# Side-chain swaps in an antibody Fv against SUMO

The binder covered a face of small ubiquitin-related modifier (SUMO) made of β-strands, neighbouring loops and the edge of a helix. Nonpolar side chains lay there among polar ones, a lysine and several acidic residues.

Target sequence: MAEEKPKEGVKTENDHINLKVAGQDGSVVQFKINRHTPLSKLMKAYCERQGLSMRQIRFRFDGQPINETDTPAQLATEDDDTIVVFQQQT

Starting Fv: VH: QVQLVQSGAEVKKPGASVKVSCKGSGYTFTYYYMHWVRQAPGQRLEWIGEILTVVADPKYNQKFKGRVTLTVDISASTAYMELSSLRSEDTAVYYCARNNSPFGKISGLAIWGQGTLVTVSS VL: DVVMTQSPLSLPVTPGEPASISCRSSQSLLDRFRRQSLNWYLQKPGQSPQLLIYGASNRASGVPDRFSGSGSGTDFTLKISRVEAEDVGVYYCMQHIRKSATFGQGTKVEIK

Structure prediction before any mutation:
Amino acid sequence: MAEEKPKEGVKTENDHINLKVAGQDGSVVQFKINRHTPLSKLMKAYCERQGLSMRQIRFRFDGQPINETDTPAQLATEDDDTIVVFQQQT
Amino acid sequence: QVQLVQSGAEVKKPGASVKVSCKGSGYTFTYYYMHWVRQAPGQRLEWIGEILTVVADPKYNQKFKGRVTLTVDISASTAYMELSSLRSEDTAVYYCARNNSPFGKISGLAIWGQGTLVTVSS
Amino acid sequence: DVVMTQSPLSLPVTPGEPASISCRSSQSLLDRFRRQSLNWYLQKPGQSPQLLIYGASNRASGVPDRFSGSGSGTDFTLKISRVEAEDVGVYYCMQHIRKSATFGQGTKVEIK
């Protein structure tokens, strides 16, 4: 009986990645997102869940603003990395 | 004025634990990482770890993993470093330091506490 | 894991003369945002360290313009265009490219 095993050497595949979004109130919301999905999808989901407007808050990763078209792959984020949210003062 | 003020010097015996506090003032505590760095007599600076204060999420230098615990009390704007199972080679000045830019790790450590001497002797 | 190597380890200087300190990392310090994760500190005798340069070349607030940083990848340099007596102390480079940070051995700058 032949056992099937991978013929190809292990190559990193497109995986989902867990990202944390940390609010000013100390809340953490965890998202599972495909590494090639635009982070705007995560940002919109966060705002909907928290009852917030995108206009009212800013998202940063490692101190840098996140562009809406950025993907986890493009930012080289790792599993359980944290995106921080703070309110925009007008 | 932005300030980090640390607790006073400690003398400990081998095998004991020490907990050093670092109170921040003059800035929004939850916008920054708090870092801990030590310096043994005549030696280089050594990074112990960091904590993202808003969510109390610590990361540690592997050398200290299992012996060090970083915590925060956000309501008191205070960070803590606890080091257990002390050895004589843990004798050092322990510093807290805050990064330069909000949420930015690579912005450098712009604000430093005054240091806390921990002496471990039998 | 990332090793930081400074040279020289001791640097006697004459006030008014230039000085230069080298820092080399065992791996590239270019981060995901195309920044160099290399910082310089001065520790004057009996004091806490103070930030001089961040991002390889950006002077920290309040740092005189006689201090400049340069370099990329694995090789970095701190220059003092004209050393002053108040510049004595130990200079450290530091990397923070990933989840940990590492300092160099330090360069002791003293008046000869």

Nothing here was measured; every structure and every effect on binding was predicted. Binder residues are marked HC (heavy chain) or LC (light chain) and numbered sequentially along each chain. Each variant was made from, and compared with, the best design so far, called the parent.

## HC K105S

HC K105S rendered the binder neither more nor less potent in the predictions. This CDR-H3 lysine had hydrogen-bonded to target D62 through its backbone. Serine kept that bond and added one from its side chain, which brought no clear benefit, perhaps because water could serve as well. The starting design remained the parent.

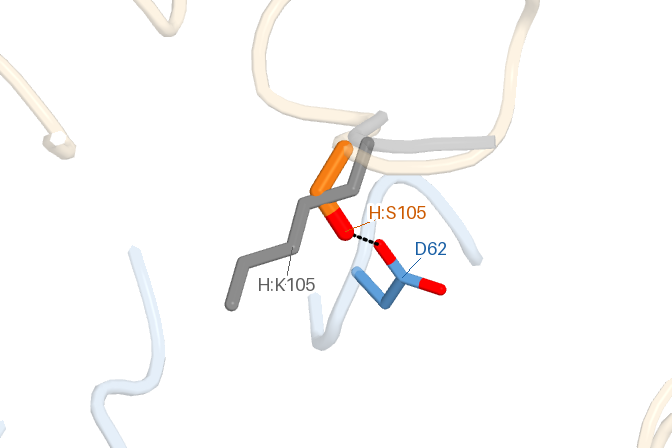
HC K105S beside target D62, with the old side chain gray, the new one orange and the target blue. In every panel, a dashed line is a polar contact in that particular model; the description keeps to bonds found in a majority of the models.

## LC R35Q

Swapped into the parent, LC R35Q did not appreciably alter predicted binding. The CDR-L1 arginine had formed a salt bridge with target D62 and rested against target Q64, whereas glutamine made no lasting contact. LC R32 took up a bridge to target D62, and LC D31 no longer sat near that like charge, which may have offset the loss. The swap was not kept.

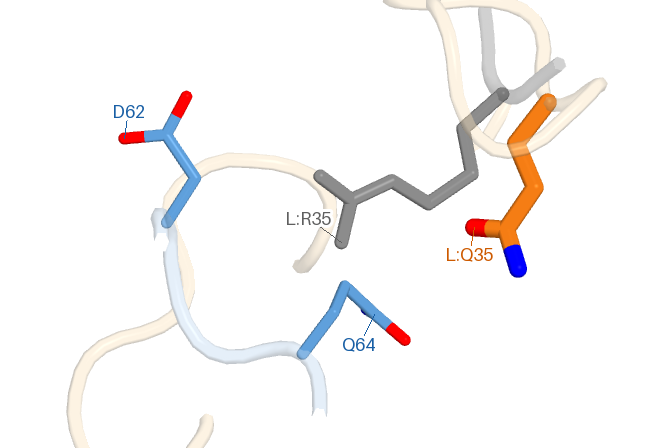
LC R35Q with target D62 and Q64.

## LC R98S

For LC R98S, the computed call was no difference. This CDR-L3 arginine had only grazed target E78, so there was probably little to lose when serine fell out of contact. The parent stood.

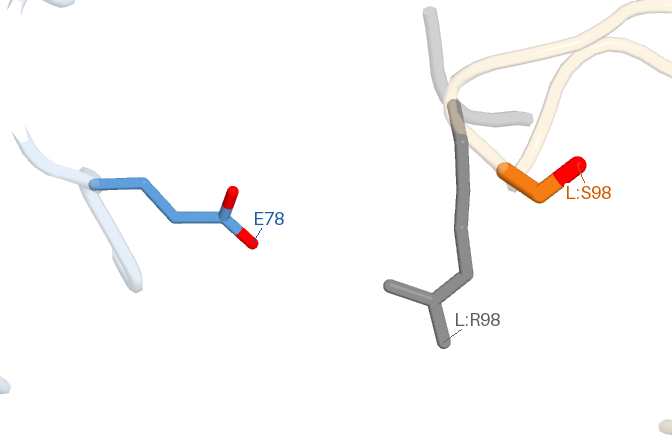
LC R98S with target E78.

## LC R35N

The predicted outcome for LC R35N, compared with the parent, was a wash. Asparagine gave up the salt bridge to target D62 and only brushed target Q64. Again the close approach of LC D31 to target D62 disappeared, suggesting that an attraction and a repulsion had left together. Arginine stayed.

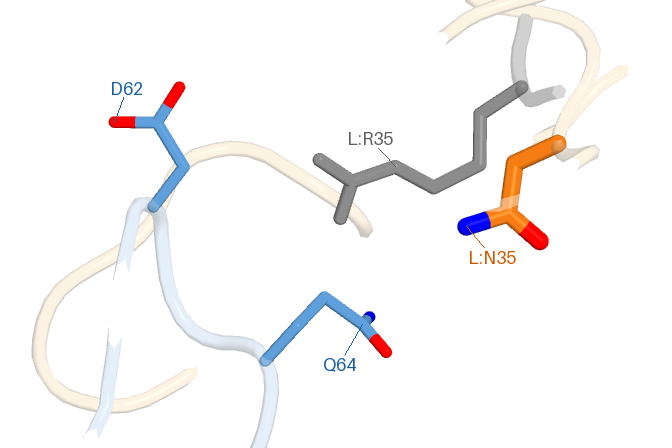
LC R35N with target D62 and Q64.

## HC V54N

HC V54N was flagged in the predictions as probably looser than the parent. The CDR-H2 valine had lain against target Q24. The variant could not be placed reliably on the target, so its contacts offered no explanation, although a polar amide may have suited this spot poorly. Valine was retained.

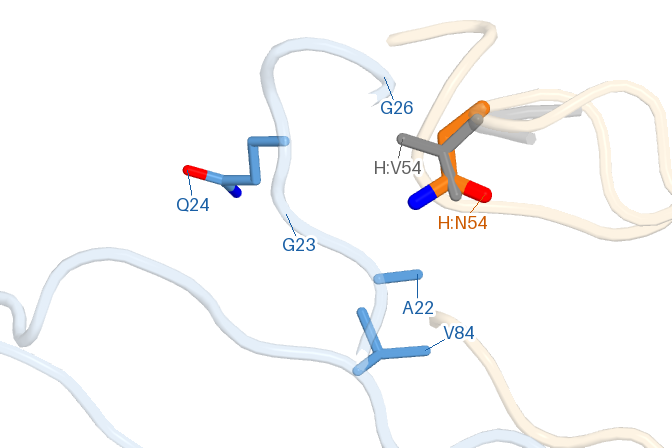
HC V54N with target A22, G23, Q24, G26 and V84.

## HC Y31F and LC F33L

Together, HC Y31F and LC F33L left modelled potency about the same. In CDR-H1, tyrosine had touched target Q24 and F86, while phenylalanine only skimmed Q24. LC F33 had met target F61, D62, Q64 and L75, of which leucine kept just L75. The contacts did not explain why these losses cost so little, and neither swap went forward.

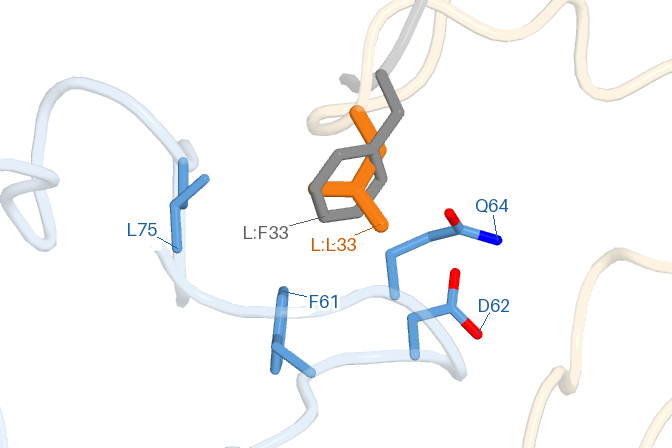
LC F33L with target F61, D62, Q64 and L75.

## LC R32A

Introduced into the parent, LC R32A greatly boosted predicted binding. Arginine had stretched across target F61, L75 and A76 and formed a salt bridge with target D81. Alanine touched only target L75, while HC D57 gained a hydrogen bond to target T82.

A bulky, charged group on this nonpolar patch plausibly cost more than its salt bridge repaid, and removing it may have let the Fv settle better. This variant became the parent.

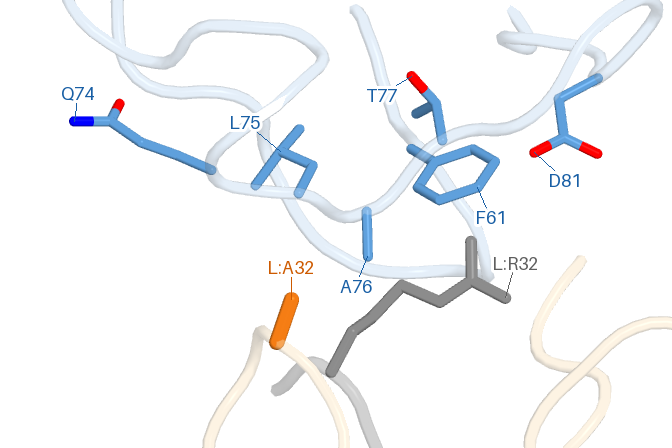
LC R32A with target F61, L75, A76 and D81.

## HC F103N

The computed call on HC F103N was worse. Like the CDR-H3 phenylalanine, asparagine made a backbone hydrogen bond with target G63 and contacted target V84 and F86, but a small amide was probably a poor replacement for a ring against those hydrophobic residues. HC D57 also lost its links to target K20 and T82. The swap was dropped.

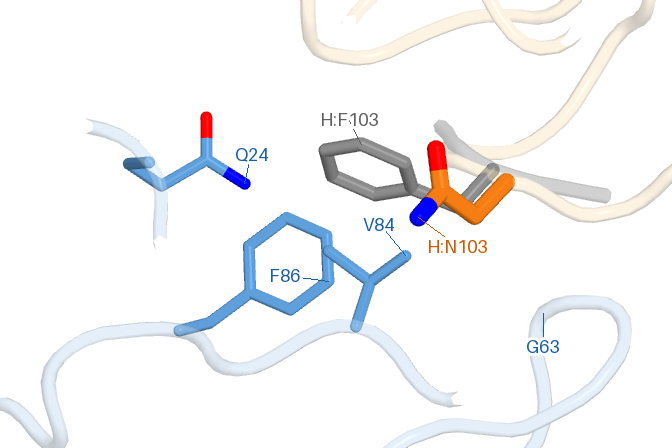
HC F103N with target Q24, G63, V84 and F86.

## LC F33L and LC K99Y

Against the parent, the predicted outcome for LC F33L with LC K99Y was a large loss. LC F33 had nestled against target F61, Q64 and L75, whereas leucine scarcely reached target Q74 and L75. LC K99 had lain along target E78 and hydrogen-bonded to the backbone of target D79, whereas tyrosine merely brushed target D80 and D81. Both sites lost contact, so this variant alone could not apportion the damage. Neither swap was kept.

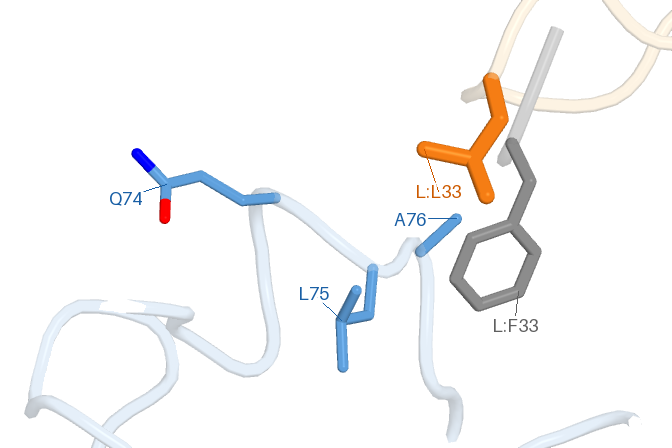
LC F33L with target Q74, L75 and A76, the old binder overlaid on the new pose.

## HC D57K

HC D57K was flagged as probably looser than the parent in the modelling. The CDR-H2 aspartate had made a salt bridge with target K20 and a hydrogen bond with target T82. Lysine lay against target D80 instead, and HC V54 and V55 both lost packing. Reversing the charge likely turned an attraction to target K20 into a repulsion. Aspartate stayed.

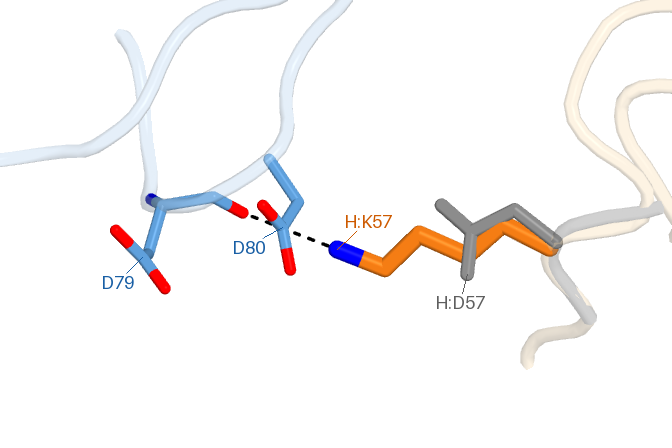
HC D57K with target D79 and D80, the old binder overlaid on the new pose.

## LC F33L

On its own, LC F33L rendered the binder less potent in the predictions and was discarded. Leucine held on to target Q64 but lost target F61 and L75, suggesting that the ring was needed to span them.

The same swap had been tolerated alongside HC Y31F, possibly because LC R32 then still covered this patch. The loss was also smaller than with LC K99Y included, implying that the tyrosine had added to the harm in that pair.

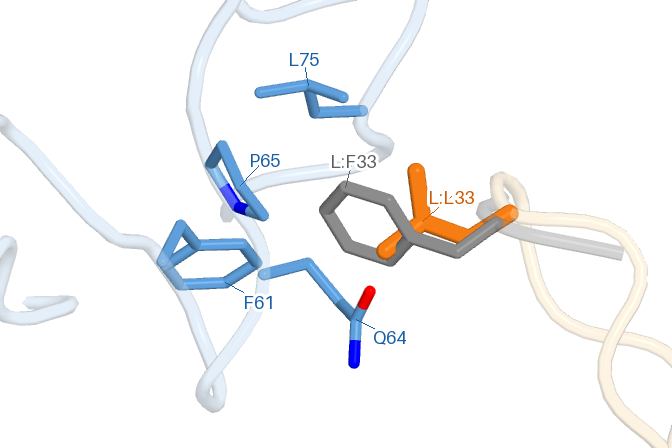
LC F33L with target F61, Q64, P65 and L75.

## HC F103K

Swapped into the parent, HC F103K severely impaired predicted binding. The backbone bond to target G63 survived, but packing against target V84 and F86 vanished, and HC D57 again lost its partners. A charged side chain apparently suited this hydrophobic surface even less than the neutral amide had. The parent was unchanged.

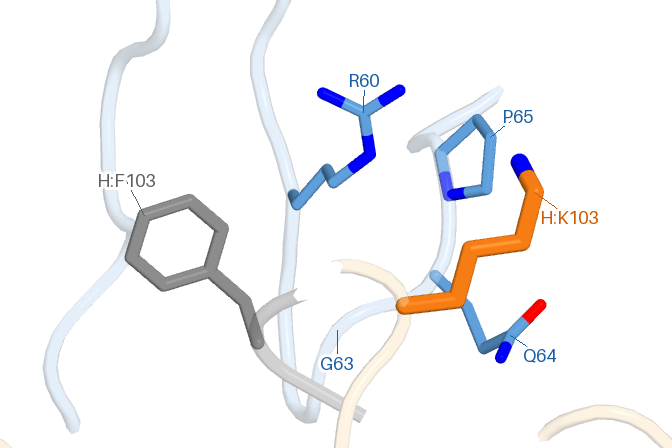
HC F103K with target R60, G63, Q64 and P65, the old binder overlaid on the new pose.

## LC A32H

For LC A32H, the predicted call was worse. Histidine kept alanine's contact with target L75, and added packing and a hydrogen bond to the backbone at target Q74. These gains did not explain the result, but histidine and arginine both made more contacts than alanine and fared worse, pointing to a preference for a small, nonpolar residue. Alanine remained.

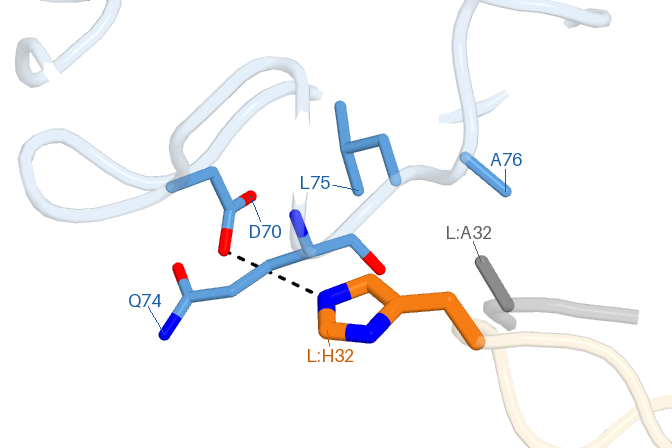
LC A32H with target D70, Q74, L75 and A76.

## HC F103Y and HC G104D

The modelled outcome for HC F103Y with HC G104D, relative to the parent, was a gain. Tyrosine preserved the ring's contacts with target V84 and F86 and the backbone bond to target G63, and added a hydrogen bond to target Q24. Aspartate pressed against target D62 and G63, which glycine had hardly touched.

Target D62 lost its bonds to HC K105 and LC R35, but also its unfavorable neighbour LC D31. Neither swap was tried alone, so neither could take the credit. Both entered the new parent.

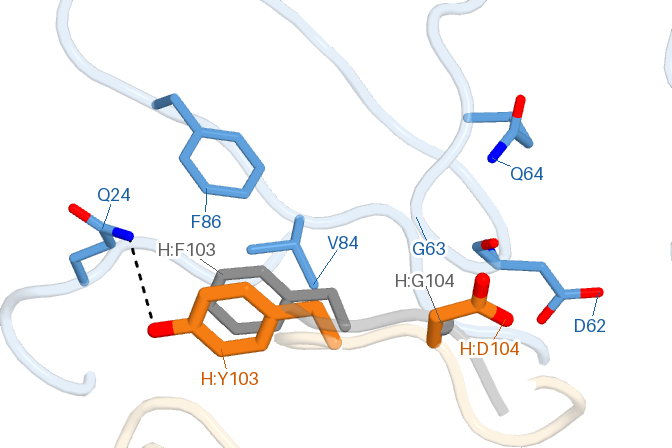
HC F103Y and HC G104D with target Q24, D62, G63, V84 and F86.

## HC V55I

HC V55I was flagged in the predictions as probably tighter than the parent. Isoleucine met the same target residues as valine, namely A22, G26 and V28. Its extra carbon may have filled the space over these strands more snugly while preserving the β-branched shape. This variant became the parent.

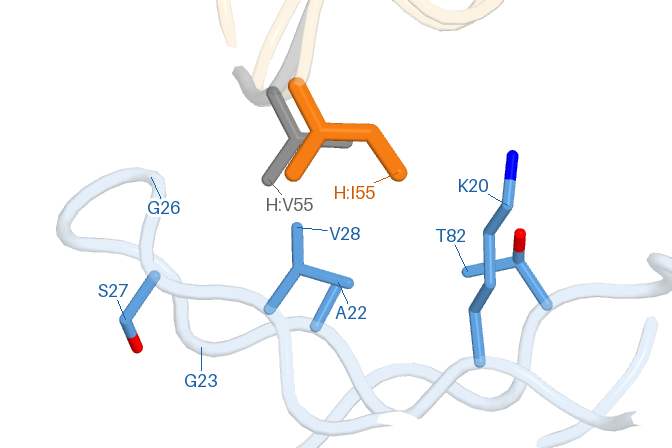
HC V55I with target K20, A22, G26 and V28.

## HC V54L and LC I97L

HC V54L with LC I97L made the binder neither more nor less potent, as computed. Leucine at HC 54 kept valine's contact with target Q24 and also reached target G26, while LC 97 had no lasting target contact before or after. The added packing brought no evident advantage, and neither swap was kept.

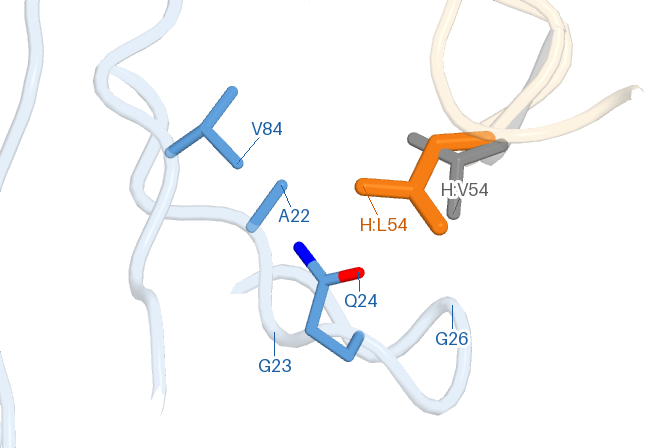
HC V54L with target A22, G23, Q24, G26 and V84.

## The resulting design

The best design overall carried LC R32A, HC F103Y, HC G104D and HC V55I. It was predicted to bind far better than the start, with a confidently modelled interface.

Final Fv: VH: QVQLVQSGAEVKKPGASVKVSCKGSGYTFTYYYMHWVRQAPGQRLEWIGEILTVIADPKYNQKFKGRVTLTVDISASTAYMELSSLRSEDTAVYYCARNNSPYDKISGLAIWGQGTLVTVSS VL: DVVMTQSPLSLPVTPGEPASISCRSSQSLLDAFRRQSLNWYLQKPGQSPQLLIYGASNRASGVPDRFSGSGSGTDFTLKISRVEAEDVGVYYCMQHIRKSATFGQGTKVEIK

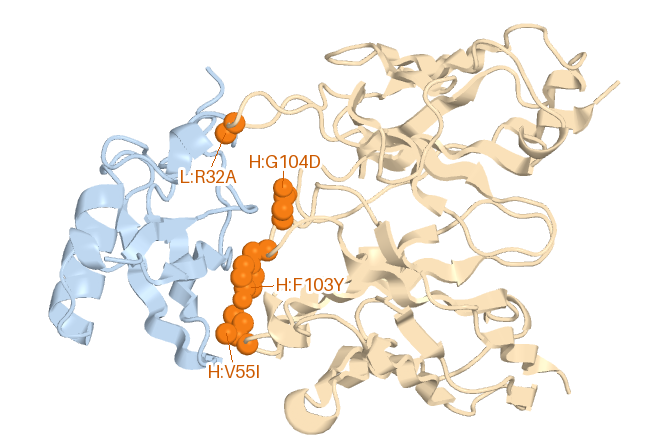
The final complex, with the target pale blue, the binder pale orange and the side chains that differ from the start as orange spheres.

## What this target wanted

On the heavy chain, the predictions favored an aromatic ring at HC 103 over target V84 and F86, with a backbone bond to target G63. Tyrosine paired with HC D104 did best, although its hydrogen bond to target Q24 did not persist in the final model. In CDR-H2 they favored nonpolar side chains at HC 54 and 55, especially isoleucine at 55, and aspartate at HC 57 facing target K20.

On the light chain, they favored a small residue at LC 32 beside phenylalanine at LC 33, together covering target F61 and L75. Lysine at LC 99, near the target's acidic loop, also seemed worth keeping. HC 105, LC 35 and LC 98 tolerated the swaps tried in the starting design.

The predictions disfavored bulky polar residues at LC 32, an amide or positive charge at HC 103, an amide at HC 54 and charge reversal at HC 57. Matching each side chain's size and chemistry to its patch appeared to matter more than adding contacts.